Designing a minibinder against a Hoylesella toluene tolerance protein

The target is the toluene tolerance protein from Hoylesella, or possibly one domain of it: MKKVILLALAFTATLCANAQRLIDGSLKNLTQIKAIQVVFEYKNAVVQGLPYAEFMEKEQREFSNRNYKDFKDEWNRSLAPELLYRFIEGYNKIANRKNLPVFTSKKADYKLTVDYSRLDRNGKASAEYTFTDKGGHKIAVVQWDSPKGGTFGTFKNLIGDAGEKNGKDFAKFLSAKKVKRESNDDVFNRE

The starting binder is: SILREYLDLARQPDFDREQAELAYDVLRSEGYRDLVREFGRAYKAGEDPVELMREYLRRAVARQ

Modelled complex:
């Protein structure tokens, strides 16, 4: 009885602690940065309910059974880029008007690494977002959950739509943190 | 048109879920937002997406 109650409380606290939040470092200095390279990592992810390596193996078997090209090519040249580029596009649409750094897939001195722990078929996702400087030193770490892209469609289109929505949401989050950080003394009266 | 090509596929007995997903994405990209919305509601209500797509492709092509 007591051990079951403790486990339930621990699970509940863990679930609450995984909400959208800054978990290390500071977002204070992002407004001083012009461009940030975005990199997505999947090695630790559960994709469509499978560990990444098993997901890749499953999809490859299905591709081979249909005489399609190598699934690794489809993933690297189409599916994963769709999620990344739609995220960058969605973010930059909002960031344009907000004195935020531009996100890019190209090399830049500053980097955002998005380490996925979950990517559902509908595009709903969870990831740890780590900002680093040119030397690879952590600037900030954010735990972040992404919305789904929709209810029906191809995997590519669903993750693309999710990426765009998430990019917009993340830009709004950074904009709110920038405003709060820059006017700490004035924030008390915000309506 | 691309929609007529998908309608021709939908008239075949082997039209499947994957083809319906591709057709859905085409309907969306072609701007048939009302049909896409109706499809989504019917799908969420439990209707077969393959049969639904046959109907919605007919309706979309009829508007061309």
């Amino acid at each position: 009885m007591k051990k079951v109650i403790l486990l339930a409380l621990a699970f509940t606290a863990t679930l609450c602690a995984n909400a959208q939040r800054l978990i290390d470092g500071s977002l204070k200095n992002l407004t001083q940065i012009k461009a940030i390279q975005v990199v997505f990592e999947y090695k630790n992810a559960v994709v469509q309910g499978l560990p990444y390596a098993e997901f890749m193996e499953k999809e490859q078997r299905e591709f081979s059974n249909r005489n399609y090209k190598d699934f690794k090519d489809e993933w690297n040249r189409s599916l994963a880029p769709e999620l990344l580029y739609r995220f960058i596009e969605g973010y930059n649409k909002i960031a344009n008007r907000k004195n935020l750094p531009v996100f890019t897939s190209k090399k830049a001195d500053y980097k955002l690494t998005v380490d996925y722990s979950r990517l559902d078929r509908n595009g709903k996702a969870s990831a740890e977002y780590t900002f680093t400087d040119k030397g690879g030193h952590k600037i900030a770490v954010v735990q972040w959950d992404s919305p789904k892209g929709g209810t029906f469609g191809t995997f590519k289109n669903l993750i693309g739509d999710a990426g765009e929505k998430n990019g917009k949401d993340f830009a709004k989050f950074l904009s709110a943190k920038k405003v709060k950080r820059e006017s700490n003394d004035d924030v008390f009266n915000r309506e | 048109s691309i929609l007529r090509e998908y309608l021709d596929l939908a008239r075949q007995p082997d039209f499947d879920r994957e083809q319906a997903e591709l057709a859905y994405d085409v309907l969306r990209s072609e701007g048939y937002r009302d049909l896409v919305r109706e499809f989504g509601r019917a799908y969420k209500a439990g209707e077969d997406p393959v049969e639904l797509m046959r109907e919605y492709l007919r309706r979309a092509v009829a508007r061309q």

Every structure here is modelled, and each effect on binding comes from computation, not experiment.

The first design changes the binder's Asp16, a loop residue with no steady target contact, to Tyr. True or false: it is predicted to bind less tightly than the starting binder. True, and by a wide margin. The model no longer places it reliably on the target. Contacts do not explain this, though Asp may help stabilize the start of helix 2.

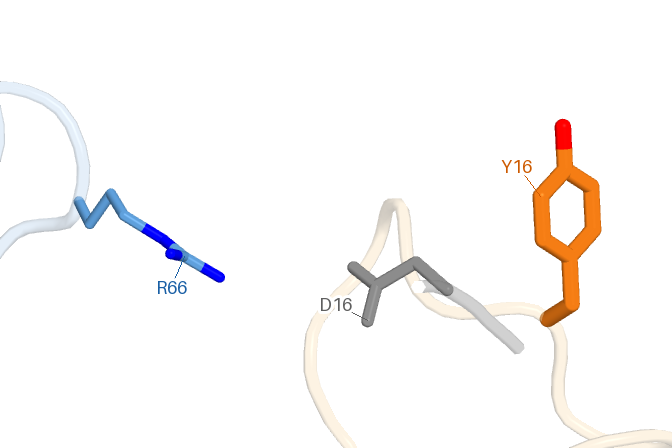
Asp16 to Tyr, laid onto the earlier design's pose near the target's Arg66, with the old side chain gray, the new one orange and target residues blue. The close-ups each come from a single predicted structure, whose polar contacts are dashed; the text counts only contacts that most of the models share.

The starting binder remains the incumbent, the best so far. Its Glu21, in helix 2, forms a salt bridge with the target's Arg121 and rests against Phe152, Gly153 and Thr154. How does mutating Glu21 to Asn affect predicted binding? It weakens it. Asn keeps the packing but loses the salt bridge, so the negative charge probably matters.

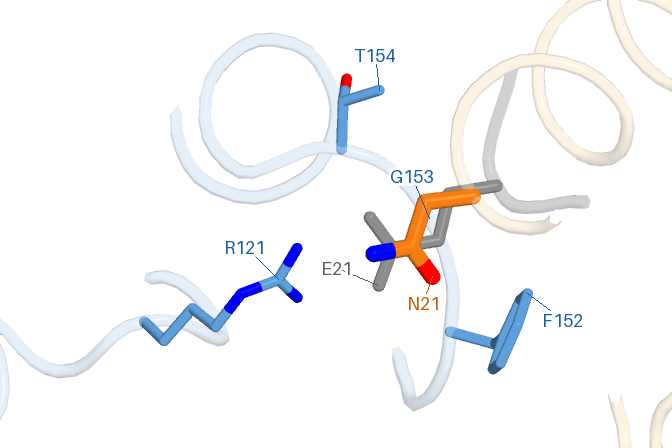
Glu21 to Asn, with the target's Arg121, Phe152, Gly153 and Thr154.

Gly40, in the binder's helix 3, makes no steady target contact. Would a design with Gly40 to Val outcompete the incumbent? Yes, the prediction suggests it would, and it becomes the new incumbent. Val grazes the target's Thr151, probably adding a little nonpolar contact where Gly has no side chain to offer.

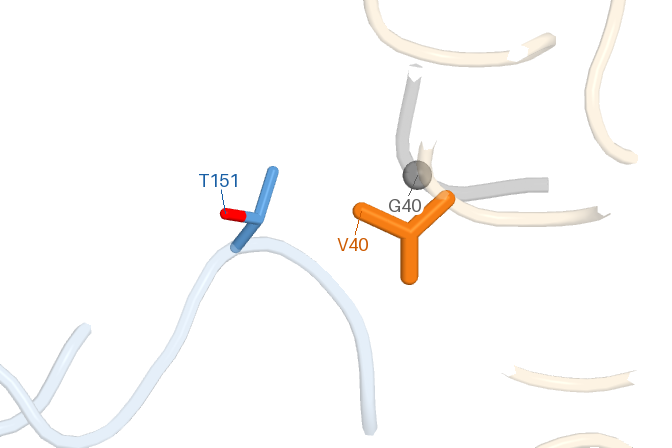
Gly40 to Val, with the target's Thr151.

The next design combines Leu3 to Ile in helix 1 with Leu22 to Met in helix 2. Leu3 has no steady partner on the target, while Leu22 lies against its Thr154. True or false: predicted binding is weaker than the incumbent's. False; it is tighter, and both mutations carry forward. Ile3 stays clear of the target and Met22 only brushes Thr154. These contacts do not explain the gain, and neither mutation can be credited alone.

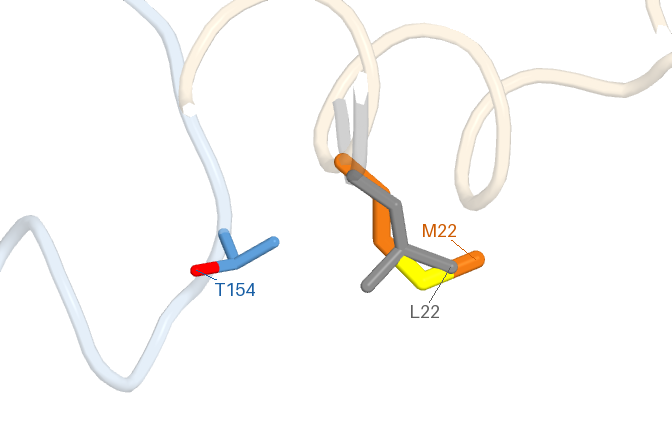
Leu22 to Met, with the target's Thr154.

The binder's Glu21 still pairs with the target's Arg121. How does a design with Glu21 to Lys compare with the incumbent? It is predicted to bind far more weakly, with no dependable docked position. Lys would put a positive charge beside Arg121, and repulsion may be why reversing the charge costs more than removing it.

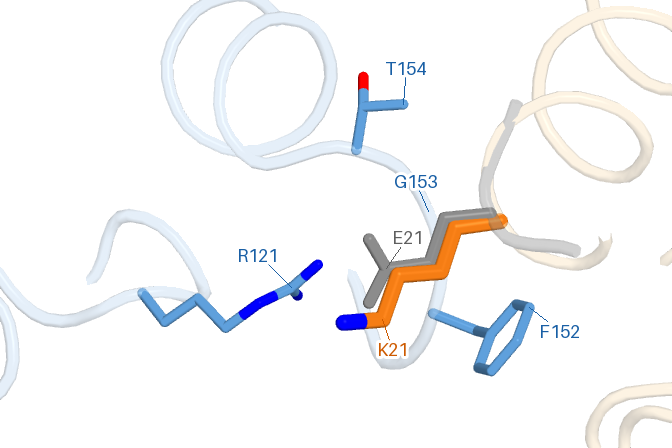
Glu21 to Lys, with the target's Arg121, Phe152, Gly153 and Thr154.

Gln19, in the binder's helix 2, has no lasting target contact. Would Gln19 to Ile outcompete the incumbent? No, it is predicted to lose heavily, and its placement becomes uncertain. No lost contact accounts for this, though a branched, nonpolar side chain might unsettle the helix here.

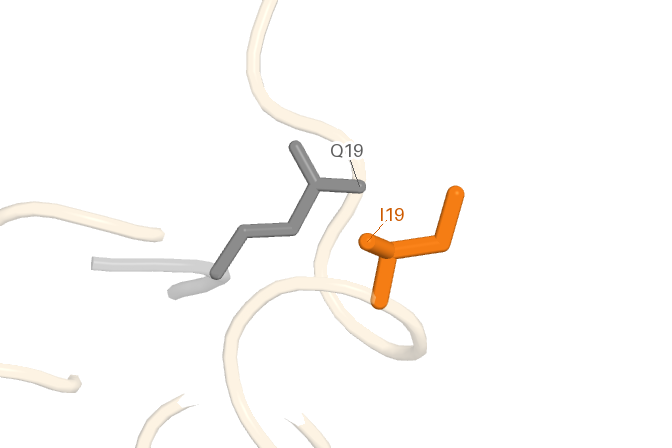
Gln19 to Ile, laid onto the earlier design's pose, with no target residue close enough to draw.

Phe39, in the binder's helix 3, packs against the target's Phe152. True or false: Phe39 to Lys is predicted to bind less tightly than the incumbent. True, much less tightly, and no convincing complex emerges. The likely cause is the loss of an aromatic partner for Phe152, compounded by a charge in a nonpolar setting.

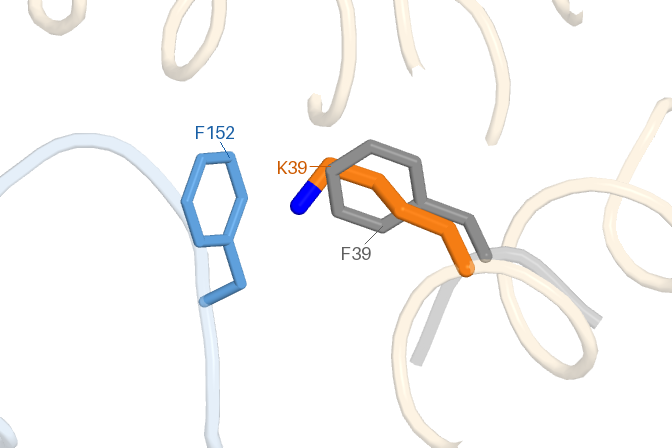
Phe39 to Lys, laid onto the earlier design's pose, with the target's Phe152.

Ala20, in the binder's helix 2, just reaches the target's Phe152. What does Ala20 to Trp do to predicted binding? It weakens it greatly, leaving the model unsure where the binder sits. The large indole ring probably crowds the space that Phe152 needs.

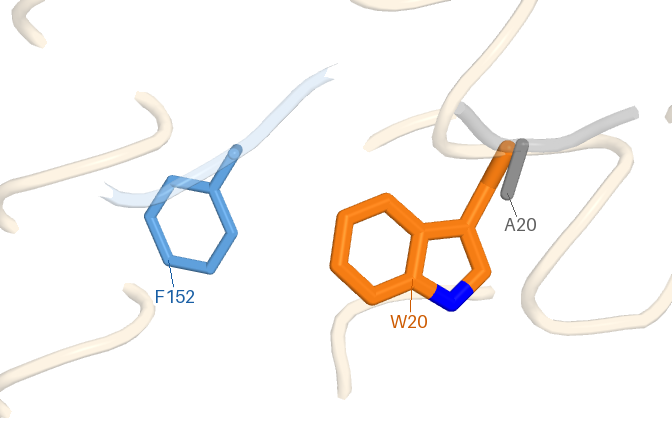
Ala20 to Trp, with the target's Phe152.

Arg28, farther along the binder's helix 2, forms a salt bridge with the target's Asp161. Would Arg28 to Lys outcompete the incumbent? Yes, it is expected to, and it takes over as incumbent. Lys makes the same salt bridge. Its smaller charged group may fit more easily, but the contacts alone do not show why it does better.

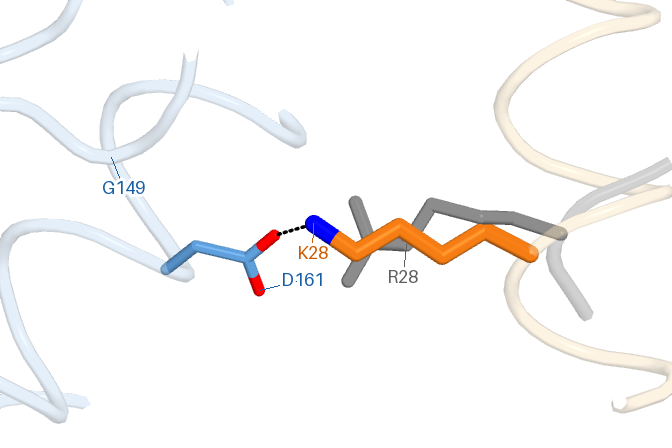
Arg28 to Lys, with the target's Gly149 and Asp161.

Glu18, in the binder's helix 2, forms a salt bridge with the target's Arg66. True or false: Glu18 to Gln is predicted to bind less tightly than the incumbent. False; the two are roughly equal, and Glu stays. Gln hydrogen-bonds to Arg66, which suggests that a neutral polar partner is enough here.

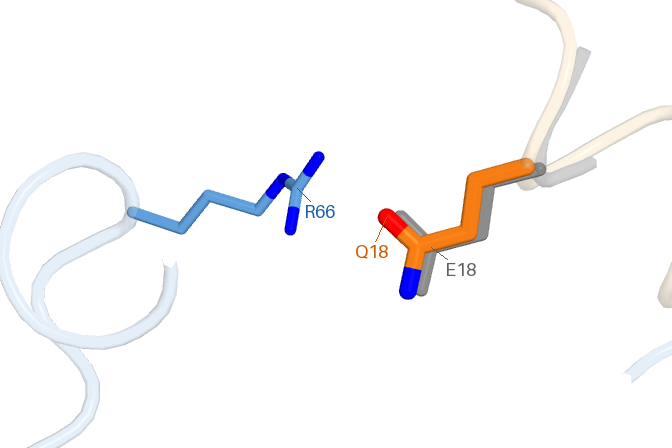
Glu18 to Gln, with the target's Arg66.

The binder's Ala20 still lightly touches the target's Phe152. How does Ala20 to Val compare with the incumbent? It is predicted to bind more weakly, even though Val presses more fully against Phe152. More contact need not mean a better fit: even this modest addition may crowd the ring, and Val also suits a helix less well than Ala.

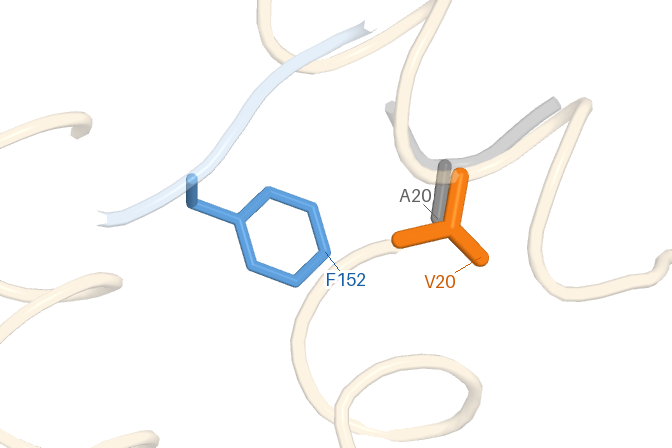
Ala20 to Val, with the target's Phe152.

Arg17, early in the binder's helix 2, leans on the target's Phe152. Would Arg17 to Ile outcompete the incumbent? Probably not; they are evenly matched in the prediction, so Arg is kept. Ile leans on Phe152 too, implying that this position contributes hydrocarbon surface more than charge.

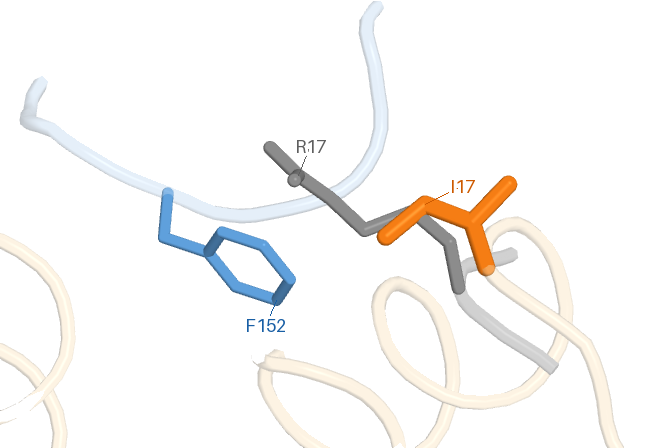
Arg17 to Ile, with the target's Phe152.

Ser29, late in the binder's helix 2, has no steady contact with the target. True or false: Ser29 to Ala is predicted to bind less tightly than the incumbent. False; binding looks about equal, and Ser remains. Ala makes no steady contact either, so exchanging these small residues probably leaves the interface undisturbed.

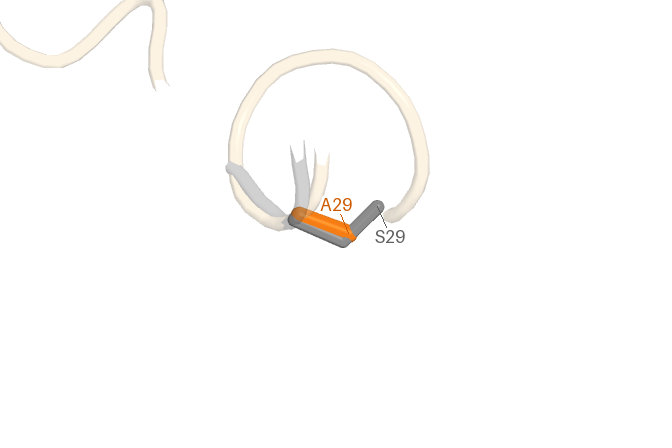
Ser29 to Ala, with no target residue close enough to draw.

The binder's Phe39 still rests on the target's Phe152. How does Phe39 to Met affect predicted binding? It weakens it sharply, and the binder cannot be docked with confidence. Since nonpolar Met fares badly just as Lys does, the position seems to need the shape of a flat ring, whether to meet Phe152 or to support the binder's own core.

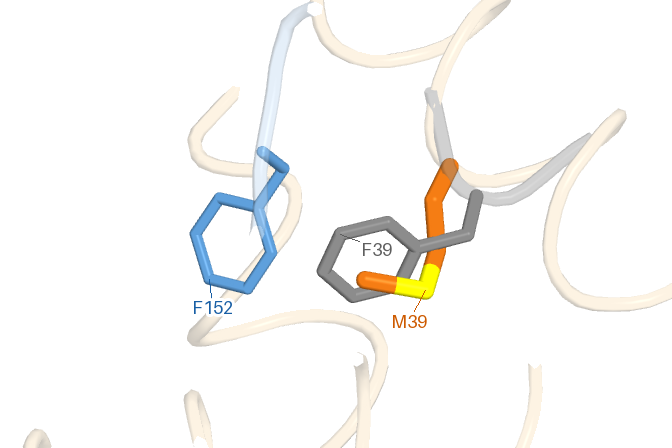
Phe39 to Met, laid onto the earlier design's pose, with the target's Phe152.

Another design changes the binder's Ala20, at the edge of the target's Phe152, to Pro. Would it outcompete the incumbent? No, it is predicted to fall far behind, with no trustworthy bound arrangement. Pro lacks the backbone NH that hydrogen-bonds within a helix and may distort helix 2. Together, Trp, Val and Pro suggest that this position needs a residue both small and comfortable in a helix.

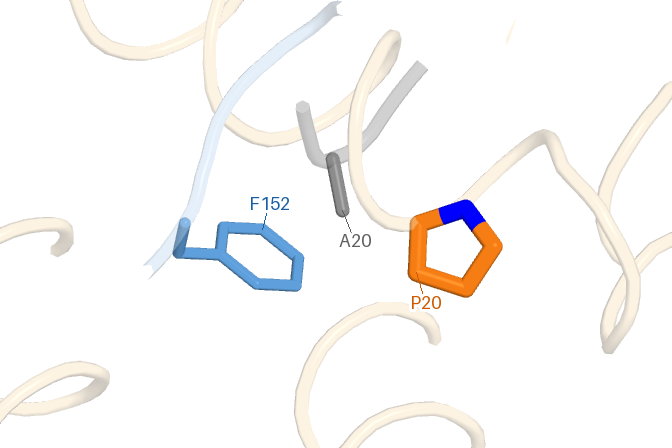
Ala20 to Pro, with the target's Phe152.

The next design pairs Asp25 to Glu in helix 2 with Lys44 to Arg in helix 3. Asp25 hydrogen-bonds to the backbone and side chain of the target's Thr154 and packs against Thr154 and Asn157, while Lys44 lies on the target's Thr151. True or false: predicted binding is weaker than the incumbent's. True, far weaker, and the model settles on no reliable complex. Both charges are preserved, so geometry is the likelier problem. The longer Glu could overshoot the hydrogen bonds of Asp, but Arg44 may contribute or even be the cause.

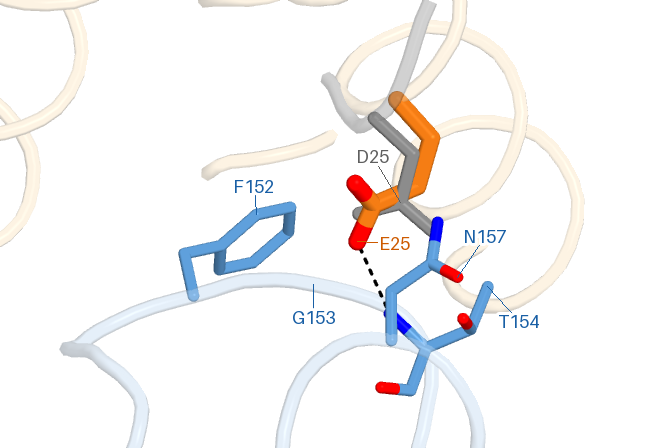
Asp25 to Glu, with the target's Phe152, Gly153, Thr154 and Asn157.

Tyr24, in the binder's helix 2, covers the target's Phe152 and Gly153. How does Tyr24 to Leu compare with the incumbent? It is predicted to bind much more weakly, and its position on the target is unresolved. A flat ring can lie close to the exposed backbone of a glycine, a fit that the shorter, branched Leu probably cannot reproduce.

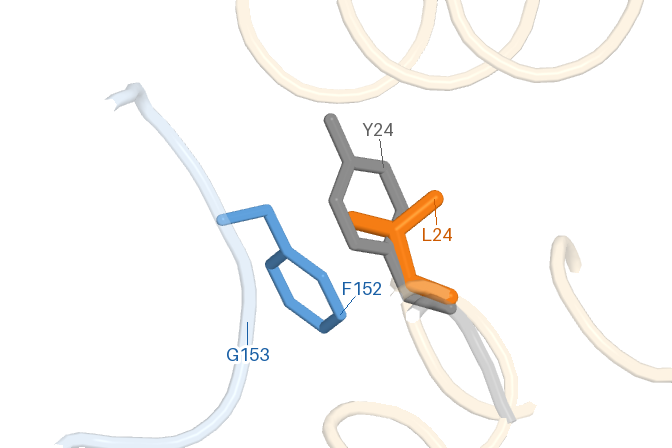
Tyr24 to Leu, laid onto the earlier design's pose, with the target's Phe152 and Gly153.

The binder's Lys44 still packs against the target's Thr151. Would Lys44 to Asp outcompete the incumbent? No, it is expected to lose. Asp only skims Thr151, and the binder's Met22 also loses its packing against the target's Thr154. The long hydrocarbon stem of Lys probably supplies contact that Asp cannot, though the reversed charge may also matter.

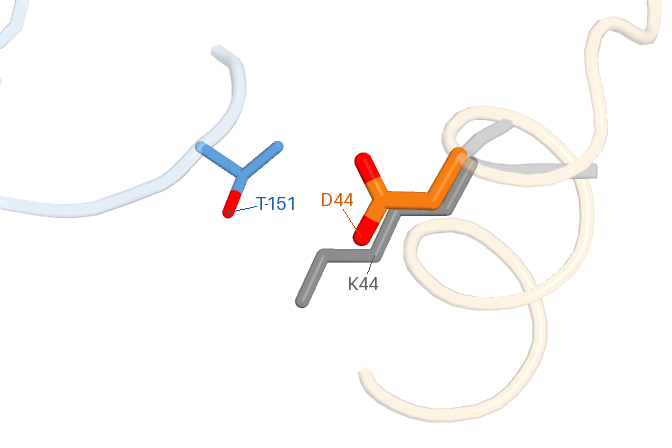
Lys44 to Asp, with the target's Thr151.

The best design overall therefore carries Leu3 to Ile, Leu22 to Met, Arg28 to Lys and Gly40 to Val. It is predicted to bind far better than the starting binder, with a confidently modelled interface: SIIREYLDLARQPDFDREQAEMAYDVLKSEGYRDLVREFVRAYKAGEDPVELMREYLRRAVARQ

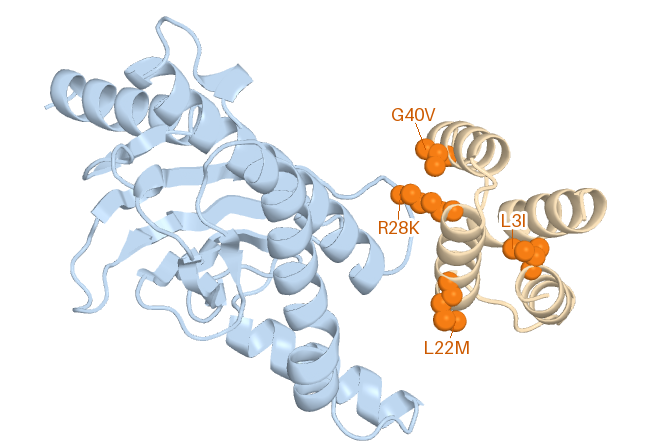
The final complex, with the target pale blue, the binder pale orange and side chains that differ from the start shown as orange spheres.

The predictions favor a binder that wraps the target's loop from Thr151 to Thr154, especially Phe152. The binder's Arg17, Glu21, Tyr24, Phe39, Tyr43 and Pro49 surround that ring. Aromatic side chains are preferred at 24 and 39 and a small Ala at 20, while 17 accepts Arg or Ile. The binder's Val40, Tyr43 and long Lys44 pack against the target's Thr151. Met22 packs against the target's Thr154 and Asp25 hydrogen-bonds to it, though neither position is tested alone.

Around this patch, the predictions favor an acidic binder residue at 21 for the target's Arg121, Lys over Arg at 28 for its Asp161, and either Glu or Gln at 18 for its Arg66. They argue against bulk or Pro at binder position 20, losing either ring at 24 or 39, removing or reversing the charge at 21, Asp at 44, and Glu25 combined with Arg44. They also disfavor Tyr at 16 and Ile at 19, so a position without target contacts is not necessarily free to change.